The target is a bacterial YgiT-type zinc finger domain protein.

Target sequence: MKCMKCGADAVKGFTTDVTDLGNCLIIVRNVPCYKCEECAEVIYTGDTIRKLEAIIEQAKKALSDIAVVDYGKYAA

Starting nanobody, numbered sequentially along the chain: EVQLVESGGGLVQAGGSLRLFCAASGFTDNALPMAWLRQAPGKRREWVADISYGGRANYADSVKDRFTISRDNAKNTVSLQMNSLKPEDTAIYFCARQDFYYPNSPPDDESLYAYWGQGTQVTVSS

Here is the predicted structure of the unmutated complex.
């Protein structure tokens, strides 16, 4: 795929997503992404964001200060 | 075909309120962030607010505490509640959507938005 910021090719990979909600820090490991070969920008597809948002929403219900979850082990 | 259609613009006196709506249709995926941007006469377009699929919102400093963005994923709509309007808020307001999500990019980067509506005029008189 093409990076919209610089126009270079972006290749499949994985990243760690960190979301700080203020009262809770949610770390999601092994999130599928594309990484731009030139600017190293990380790119999520809509399918990834939909699942990532569901993971974050479920994790914040635990009322913990920090949560670390694996994207691939989440049962949607 | 994909389409974004804005509505709710108009003329309002300073201190007044107005609510804008954006209807999205034809998209195969509704999980991407949506945003409102505006362009005042003779000025560059500026980002106003954005909202994620999960409802997390960000605002430009100039509209913080006065504007509220919300989205209804079931209806594929996004709205912008604008309170305490000022003459400086006079602009054409555009609804926009990203093709992909860039978690490390600031939301005010216009190059991230692949789809745009035609815009709706908001005029705030003093």
């Amino acid at each position: 795929m093409k990076c919209m910021k610089c126009g270079a090719d972006a290749v499949k990979g994985f990243t760690t997503d960190v979301t700080d909600l203020g009262n809770c820090l949610i770390i999601v490991r092994n999130v599928p992404c594309y990484k731009c070969e030139e600017c190293a920008e990380v790119i999520y597809t809509g399918d990834t964001i939909r699942k990532l948002e569901a993971i974050i929403e479920q994790a914040k219900k635990a009322l913990s200060d920090i949560a670390v979850v694996d994207y691939g082990k989440y049962a949607a | 075909e994909v389409q974004l259609v804005e509505s709710g613009g108009g003329l309002v006196q300073a201190g007044g309120s107005l609510r804008l709506f954006c209807a999205a249709s034809g998209f195969t995926d509704n999980a991407l962030p949506m945003a409102w941007l505006r362009q005042a006469p003779g000025k560059r377009r500026e980002w106003v607010a954005d909202i994620s699929y999960g409802g997390r919102a960000n605002y430009a400093d100039s509209v913080k505490d006065r504007f509220t963005i919300s989205r209804d994923n079931a209806k594929n709509t996004v709205s912008l509640q604008m309170n305490s309007l000022k003459p400086e808020d006079t602009a054409i307001y555009f609804c926009a959507r990203q093709d992909f999500y860039y978690p490390n990019s600031p939301p005010d980067d216009e190059s991230l938005y692949a789809y745009w509506g035609q815009g709706t005029q908001v005029t705030v008189s003093s």

All structures and binding effects below were computed rather than measured, so however plausible, they remain predictions.

## Candidate 1: R56Y

The binder's R56, in CDR2, formed a salt bridge with target E53. Swapping it for tyrosine left predicted affinity about the same, so the starting nanobody remained the working design. Y56 hydrogen-bonded to target E57 and K60 instead, apparently an even trade of polar contacts.

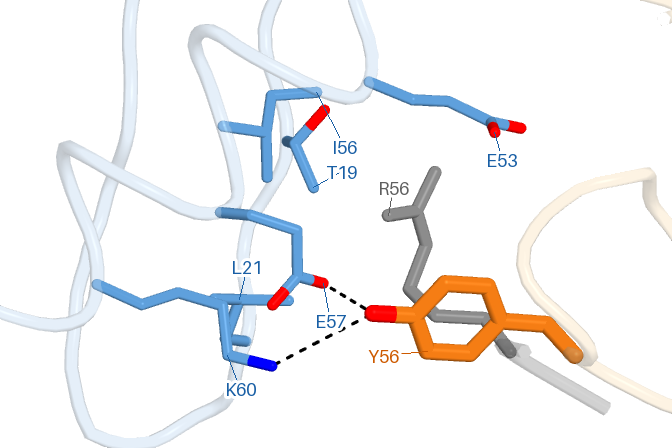
R56Y near target E53, E57 and K60, with the old side chain gray, the new one orange and target residues blue. These views use one predicted model apiece and draw its polar contacts as dashes; the text follows the consensus of the predictions, so the two can differ.

## Candidate 2: D29W + A31V + P103L

In CDR1, D29 lay against target G46 and paired with R50, close to the like-charged D47, while A31 touched G46 and R50. In CDR3, P103 rested on target V42 and Y44. This candidate scored below the working design and could not be placed reliably. All three swaps added bulk, so crowding is possible, but none can be singled out.

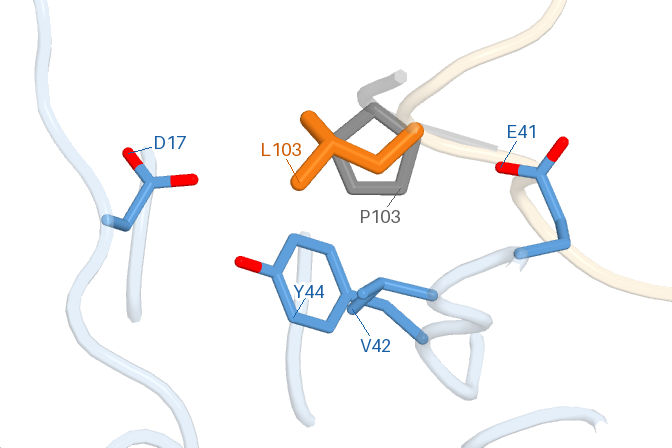
P103L beside target E41, V42 and Y44.

## Candidate 3: A31W + Y102W

A31 sat against target G46 and R50, while Y102 in CDR3 touched target M4, E41 and I43 and hydrogen-bonded to the M4 backbone. The pair of tryptophans was predicted to diminish binding. No dependable pose emerged, leaving only the guess that one or both rings were too large.

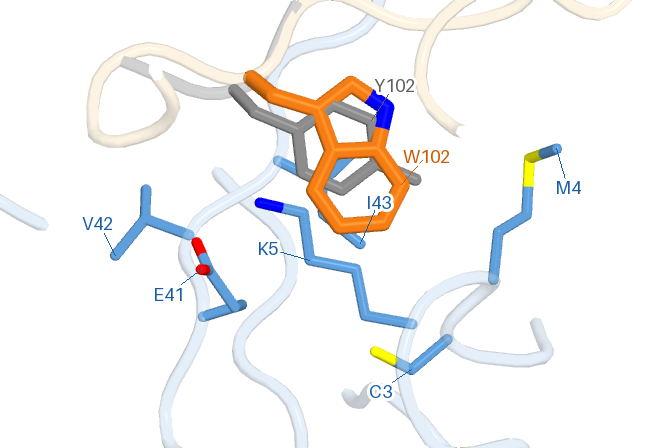
Y102W among target M4, E41 and I43.

## Candidate 4: Y102K + D109W

Here Y102, with its bond to the target's M4 backbone, was replaced along with D109, the CDR3 salt-bridge partner of target K5. The predicted loss was large, and the binding geometry was uncertain. Removing an aromatic ring and an acid while adding positive charge near K5 may have hurt both fit and electrostatics.

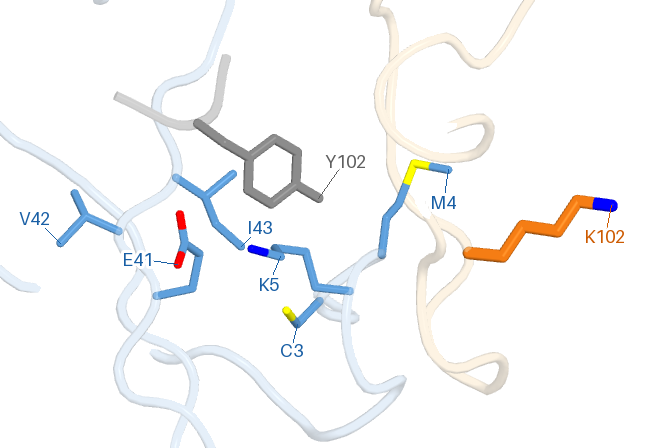
Y102K laid onto the earlier design's pose, near target M4, K5 and E41.

## Candidate 5: N30F

N30, in CDR1, only grazed target R50. With phenylalanine there, the candidate scored level with the working design, and the swap was not kept. F30 made similarly marginal contact, which suggests that the ring found little surface to bury.

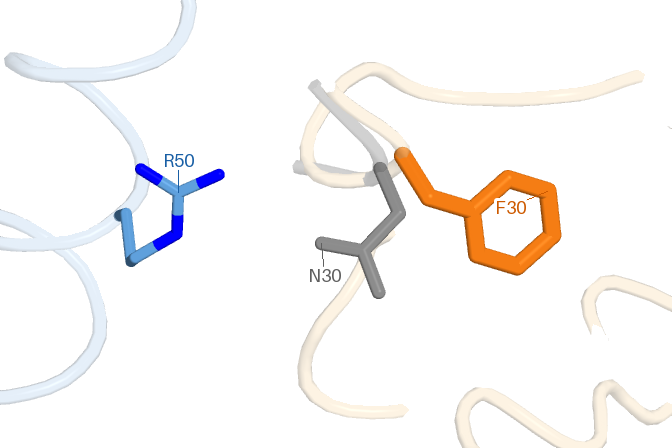
N30F with target R50.

## Candidate 6: D29W + Y101M

D29 paired with target R50. Y101, in CDR3, made a backbone-to-backbone hydrogen bond with target Y44 and leaned on Y44 and I49. Predicted affinity was lower after these swaps, with no trustworthy pose to inspect. Flexible methionine may replace a flat ring poorly, but D29W, shared with candidate 2, could also be responsible.

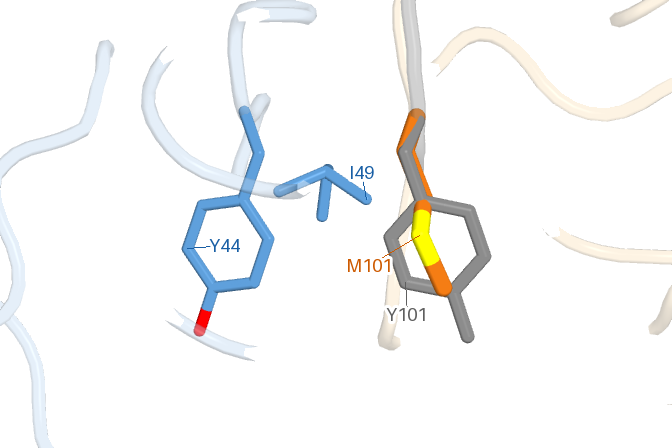
Y101M beside target Y44 and I49.

## Candidate 7: A31N + E110D

A31 touched target G46 and R50, whereas E110 in CDR3 had no stable target contact. The swaps were predicted to boost binding, and this became the working design.

N31 kept alanine's contacts and added hydrogen bonds to target D47 and R50, although the binder's D29 lost its salt bridge to R50. D110 also lacked a steady partner. A small polar group suiting this charged helix is the likelier explanation, but neither swap was tested alone.

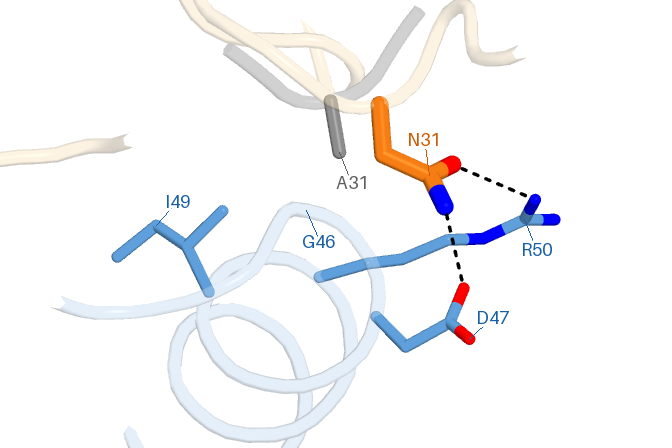
A31N against target G46, D47 and R50.

## Candidate 8: N30D

In the new working design, N30 had no lasting contact with the target. Making it aspartate brought a predicted loss. D30 found no partner either. Elsewhere, binder R56 gained a salt bridge to target E53, while binder Y102 and A114 lost touch with target K5 and M4, respectively. These indirect changes do not clearly explain the result.

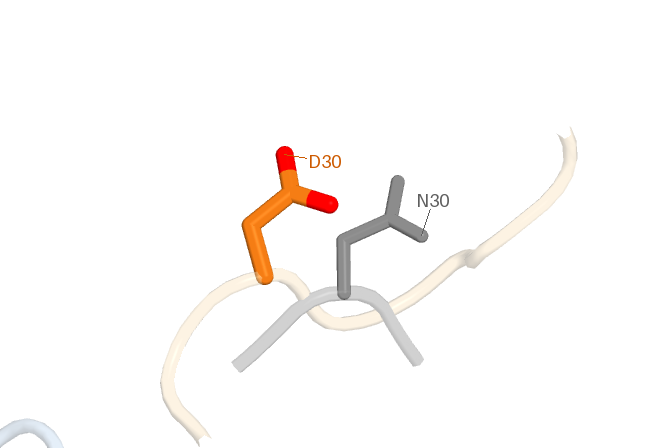
N30D, with no target residue close enough to draw.

## Candidate 9: N31A + P33S

N31 touched target G46 and R50 and hydrogen-bonded to D47 and R50, while its CDR1 neighbor P33 had no steady contact. The candidate scored below the working design. A31 retained only G46, binder G54 lost its backbone bond to target E53, and binder A114 left target M4. That fits a useful polar group at 31, though removing proline may also have loosened the loop.

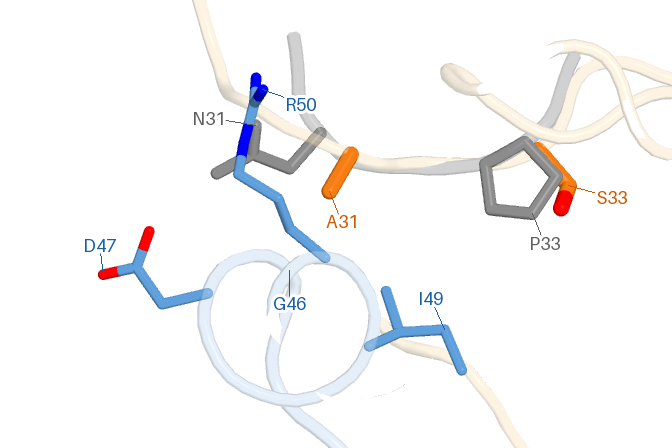
N31A + P33S near target G46, D47 and R50.

## Candidate 10: S105W

S105, in CDR3, hydrogen-bonded to target K5 and E41. Predicted affinity was higher with tryptophan, and the swap joined the working design.

W105 lay against target M4 and K5. Methionine and the hydrocarbon stem of lysine both offer nonpolar surface, and covering it probably outweighed serine's hydrogen bonds. Other binder contacts adjusted too: D29 gained a bond to the target's G46 backbone, N31 lost its bonds to target D47 and R50, and Y102 left target K5.

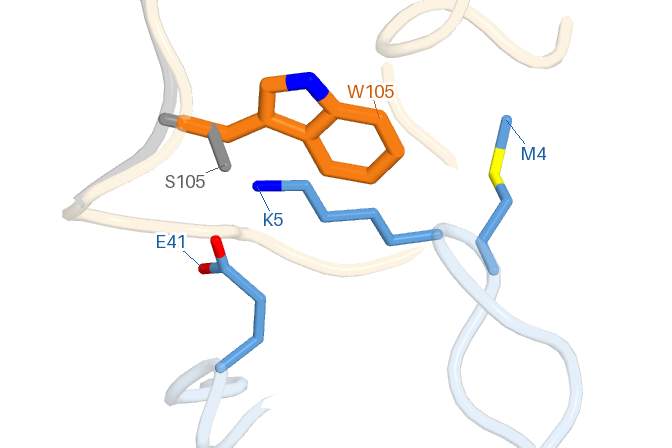
S105W beside target M4, K5 and E41.

## Candidate 11: N31S + N104S + Y113N

N31 now simply rested on target G46 and R50. In CDR3, N104 brushed target E41 and V42, and Y113 brushed M4. Together, the swaps were predicted to diminish binding sharply.

The binder shifted, leaving S31 scarcely touching target R50 and the other new residues without steady contacts. Binder P33, W47 and R56 picked up target G46, M4 and D17, respectively. However, D29 and Y102 lost their bonds to the target backbone, and binder Y53 left R50. Lightly contacting residues may help hold the loops in position.

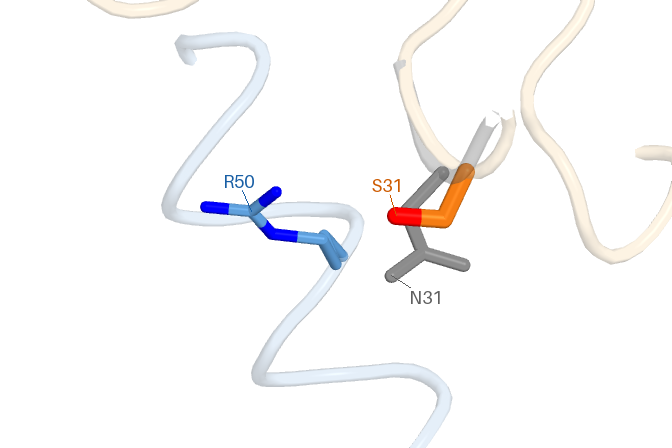
N31S near target R50, with the old binder laid onto the new pose.

## Candidate 12: L32F + F100M + Y101R

L32 in CDR1 skimmed target G46. In CDR3, F100 covered target M1, I43 and T45, and Y101 engaged Y44 and I49. This combination scored far below the working design and gave no convincing pose. Stripping two aromatic rings from a largely nonpolar patch is a plausible cause, although L32F may have contributed.

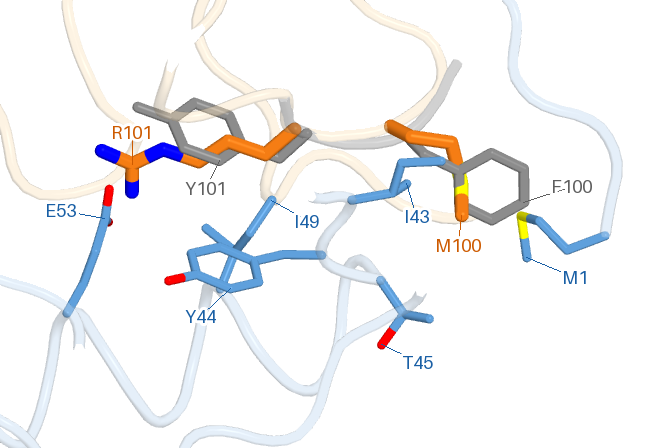
F100M + Y101R near target M1, I43, Y44 and I49.

## Candidate 13: D29Y + N31S + G54A

D29 touched target G46 and bonded to its backbone, N31 rested on G46 and R50, and G54 in CDR2 made a backbone hydrogen bond to target E53. The result was a predicted gain, and all three swaps were carried forward.

Y29 lay over target G46 and D47, replacing an acid near an acid. S31 hydrogen-bonded to the G46 backbone and touched R50. A54 kept the backbone bond and added contact with target E53 and E57. Any of these could have helped. N31S also appeared in candidate 11, so its effect may depend on the accompanying swaps.

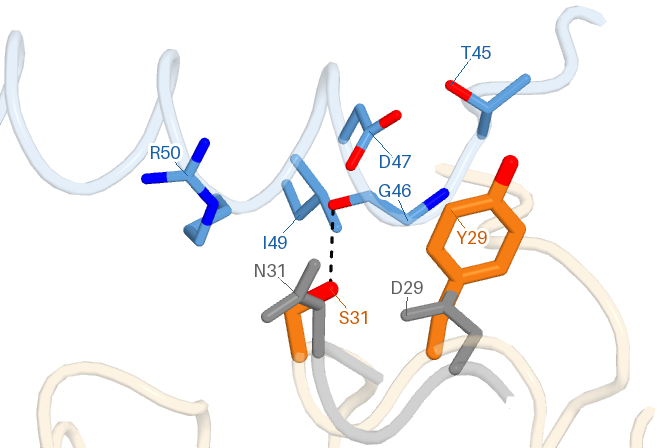
D29Y + N31S against target G46, D47 and R50.

## Candidate 14: S31A + F100Y + W105S

S31 bonded to the target's G46 backbone, F100 covered target M1, I43 and T45, and W105 covered M4 and K5. Predicted affinity was much lower after the swaps.

A31 kept only target R50, while Y100 added Y44 to the old ring's contacts. S105 again bonded to target K5 and E41, and binder D109 and L112 also engaged K5. Given candidate 10, losing tryptophan probably explains part of the drop, despite the restored polar contacts.

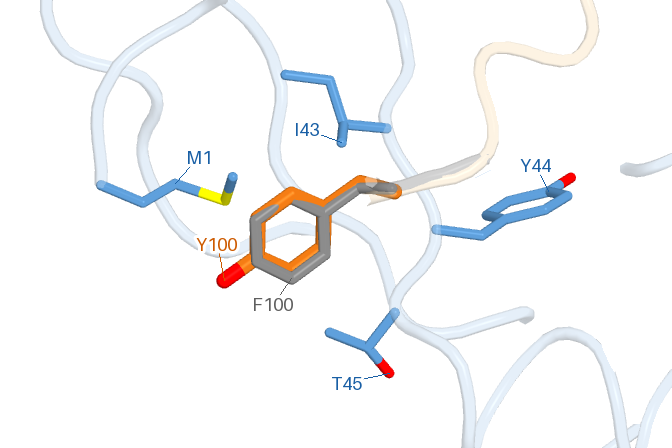
F100Y among target M1, I43, Y44 and T45.

## Candidate 15: S52K + Y102F

S52 in CDR2 hydrogen-bonded to target E53, and Y102 bonded to the target's M4 backbone while touching M4 and I43. A large predicted loss followed.

K52 hardly reached E53 despite their opposite charges, and F102 kept the ring contacts without the hydrogen bond. Binder Y53 and W105 gained contact with target E53 and E41, respectively, but R56 lost its salt bridge to target E57 and A114 left M4. One or both hydroxyl groups probably mattered.

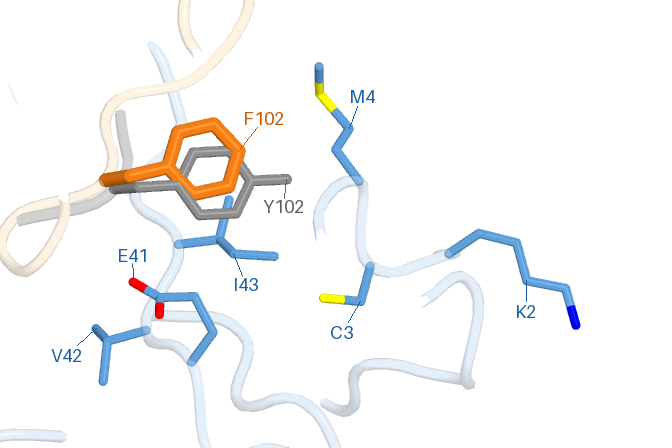
Y102F beside target M4, E41 and I43.

## Candidate 16: S31G + Y113R

S31 bonded to the target's G46 backbone and touched R50, while Y113 made glancing contact with target M4. The candidate scored far below the working design, and its placement was unresolved. Glycine might loosen CDR1 and arginine might disturb CDR3, but no contacts were available to check either idea.

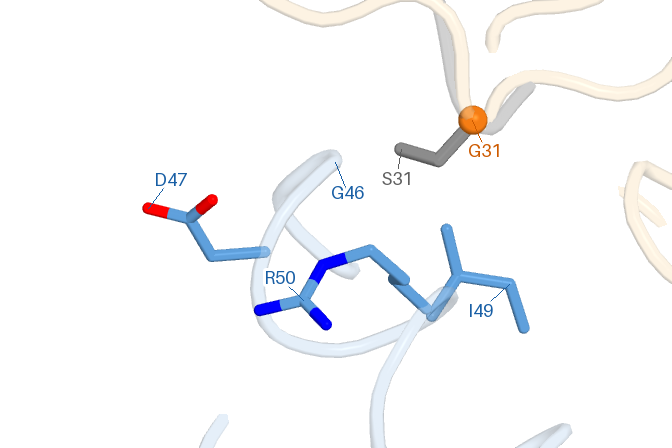
S31G laid onto the earlier design's pose, near target G46 and R50.

## Candidate 17: F100I

F100 spanned target M1, I43 and T45. Isoleucine was predicted to diminish binding and was not kept. I100 reached the same residues, though binder A114 lost contact with target M4. A broad ring presumably covers this patch better than a smaller, branched side chain.

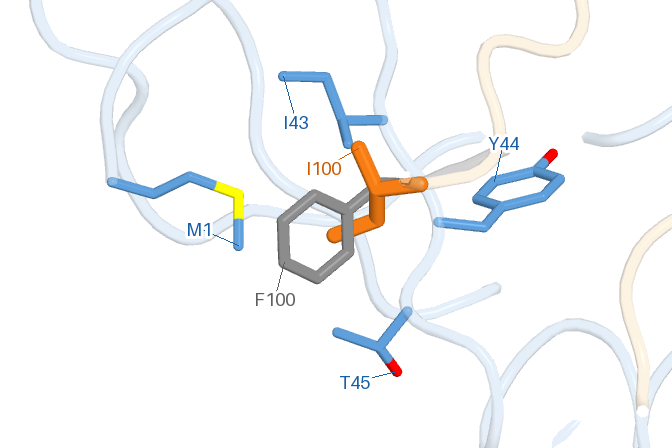
F100I against target M1, I43 and T45.

## The final design

Candidate 13 was the best overall, with predicted affinity far higher than the starting nanobody's. Relative to the start, it carried D29Y + A31S + G54A + S105W + E110D.

Final sequence: EVQLVESGGGLVQAGGSLRLFCAASGFTYNSLPMAWLRQAPGKRREWVADISYAGRANYADSVKDRFTISRDNAKNTVSLQMNSLKPEDTAIYFCARQDFYYPNWPPDDDSLYAYWGQGTQVTVSS

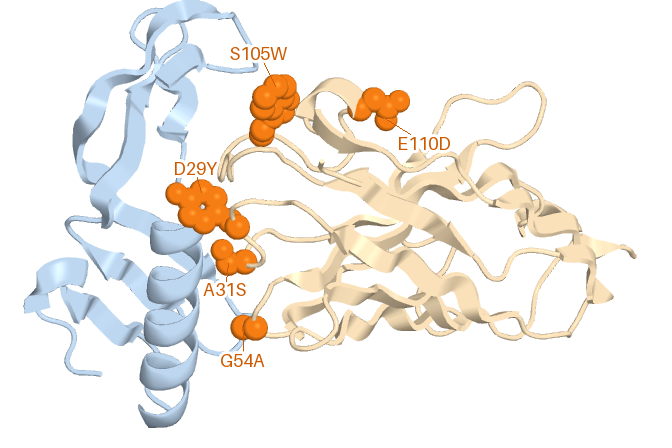
The final complex, with the target pale blue, the binder pale orange and side chains that differ from the start as orange spheres.

## What this target wants

The predictions favor an aromatic CDR3 over the target's strands and M4 loop. Binder F100 covered target M1, I43 and T45, Y101 and P103 met Y44, and Y102 bonded to the M4 backbone. Single swaps give the firmest support to phenylalanine over isoleucine at 100 and tryptophan over serine at 105.

Along the target helix, the predictions favor tyrosine at binder position 29, a small hydrogen-bonding residue at 31, and S52, Y53 and A54 around target E53, although this evidence comes from combined swaps and modelled contacts. Position 56 accepted arginine or tyrosine.

The changes to avoid, mostly seen in combinations with predicted losses, are bulky nonpolar residues or glycine at 31, removal of the rings at 100 to 102, and loss of the hydroxyls at 52 and 102. Even positions with little target contact deserve care, since aspartate at 30 alone lowered predicted affinity.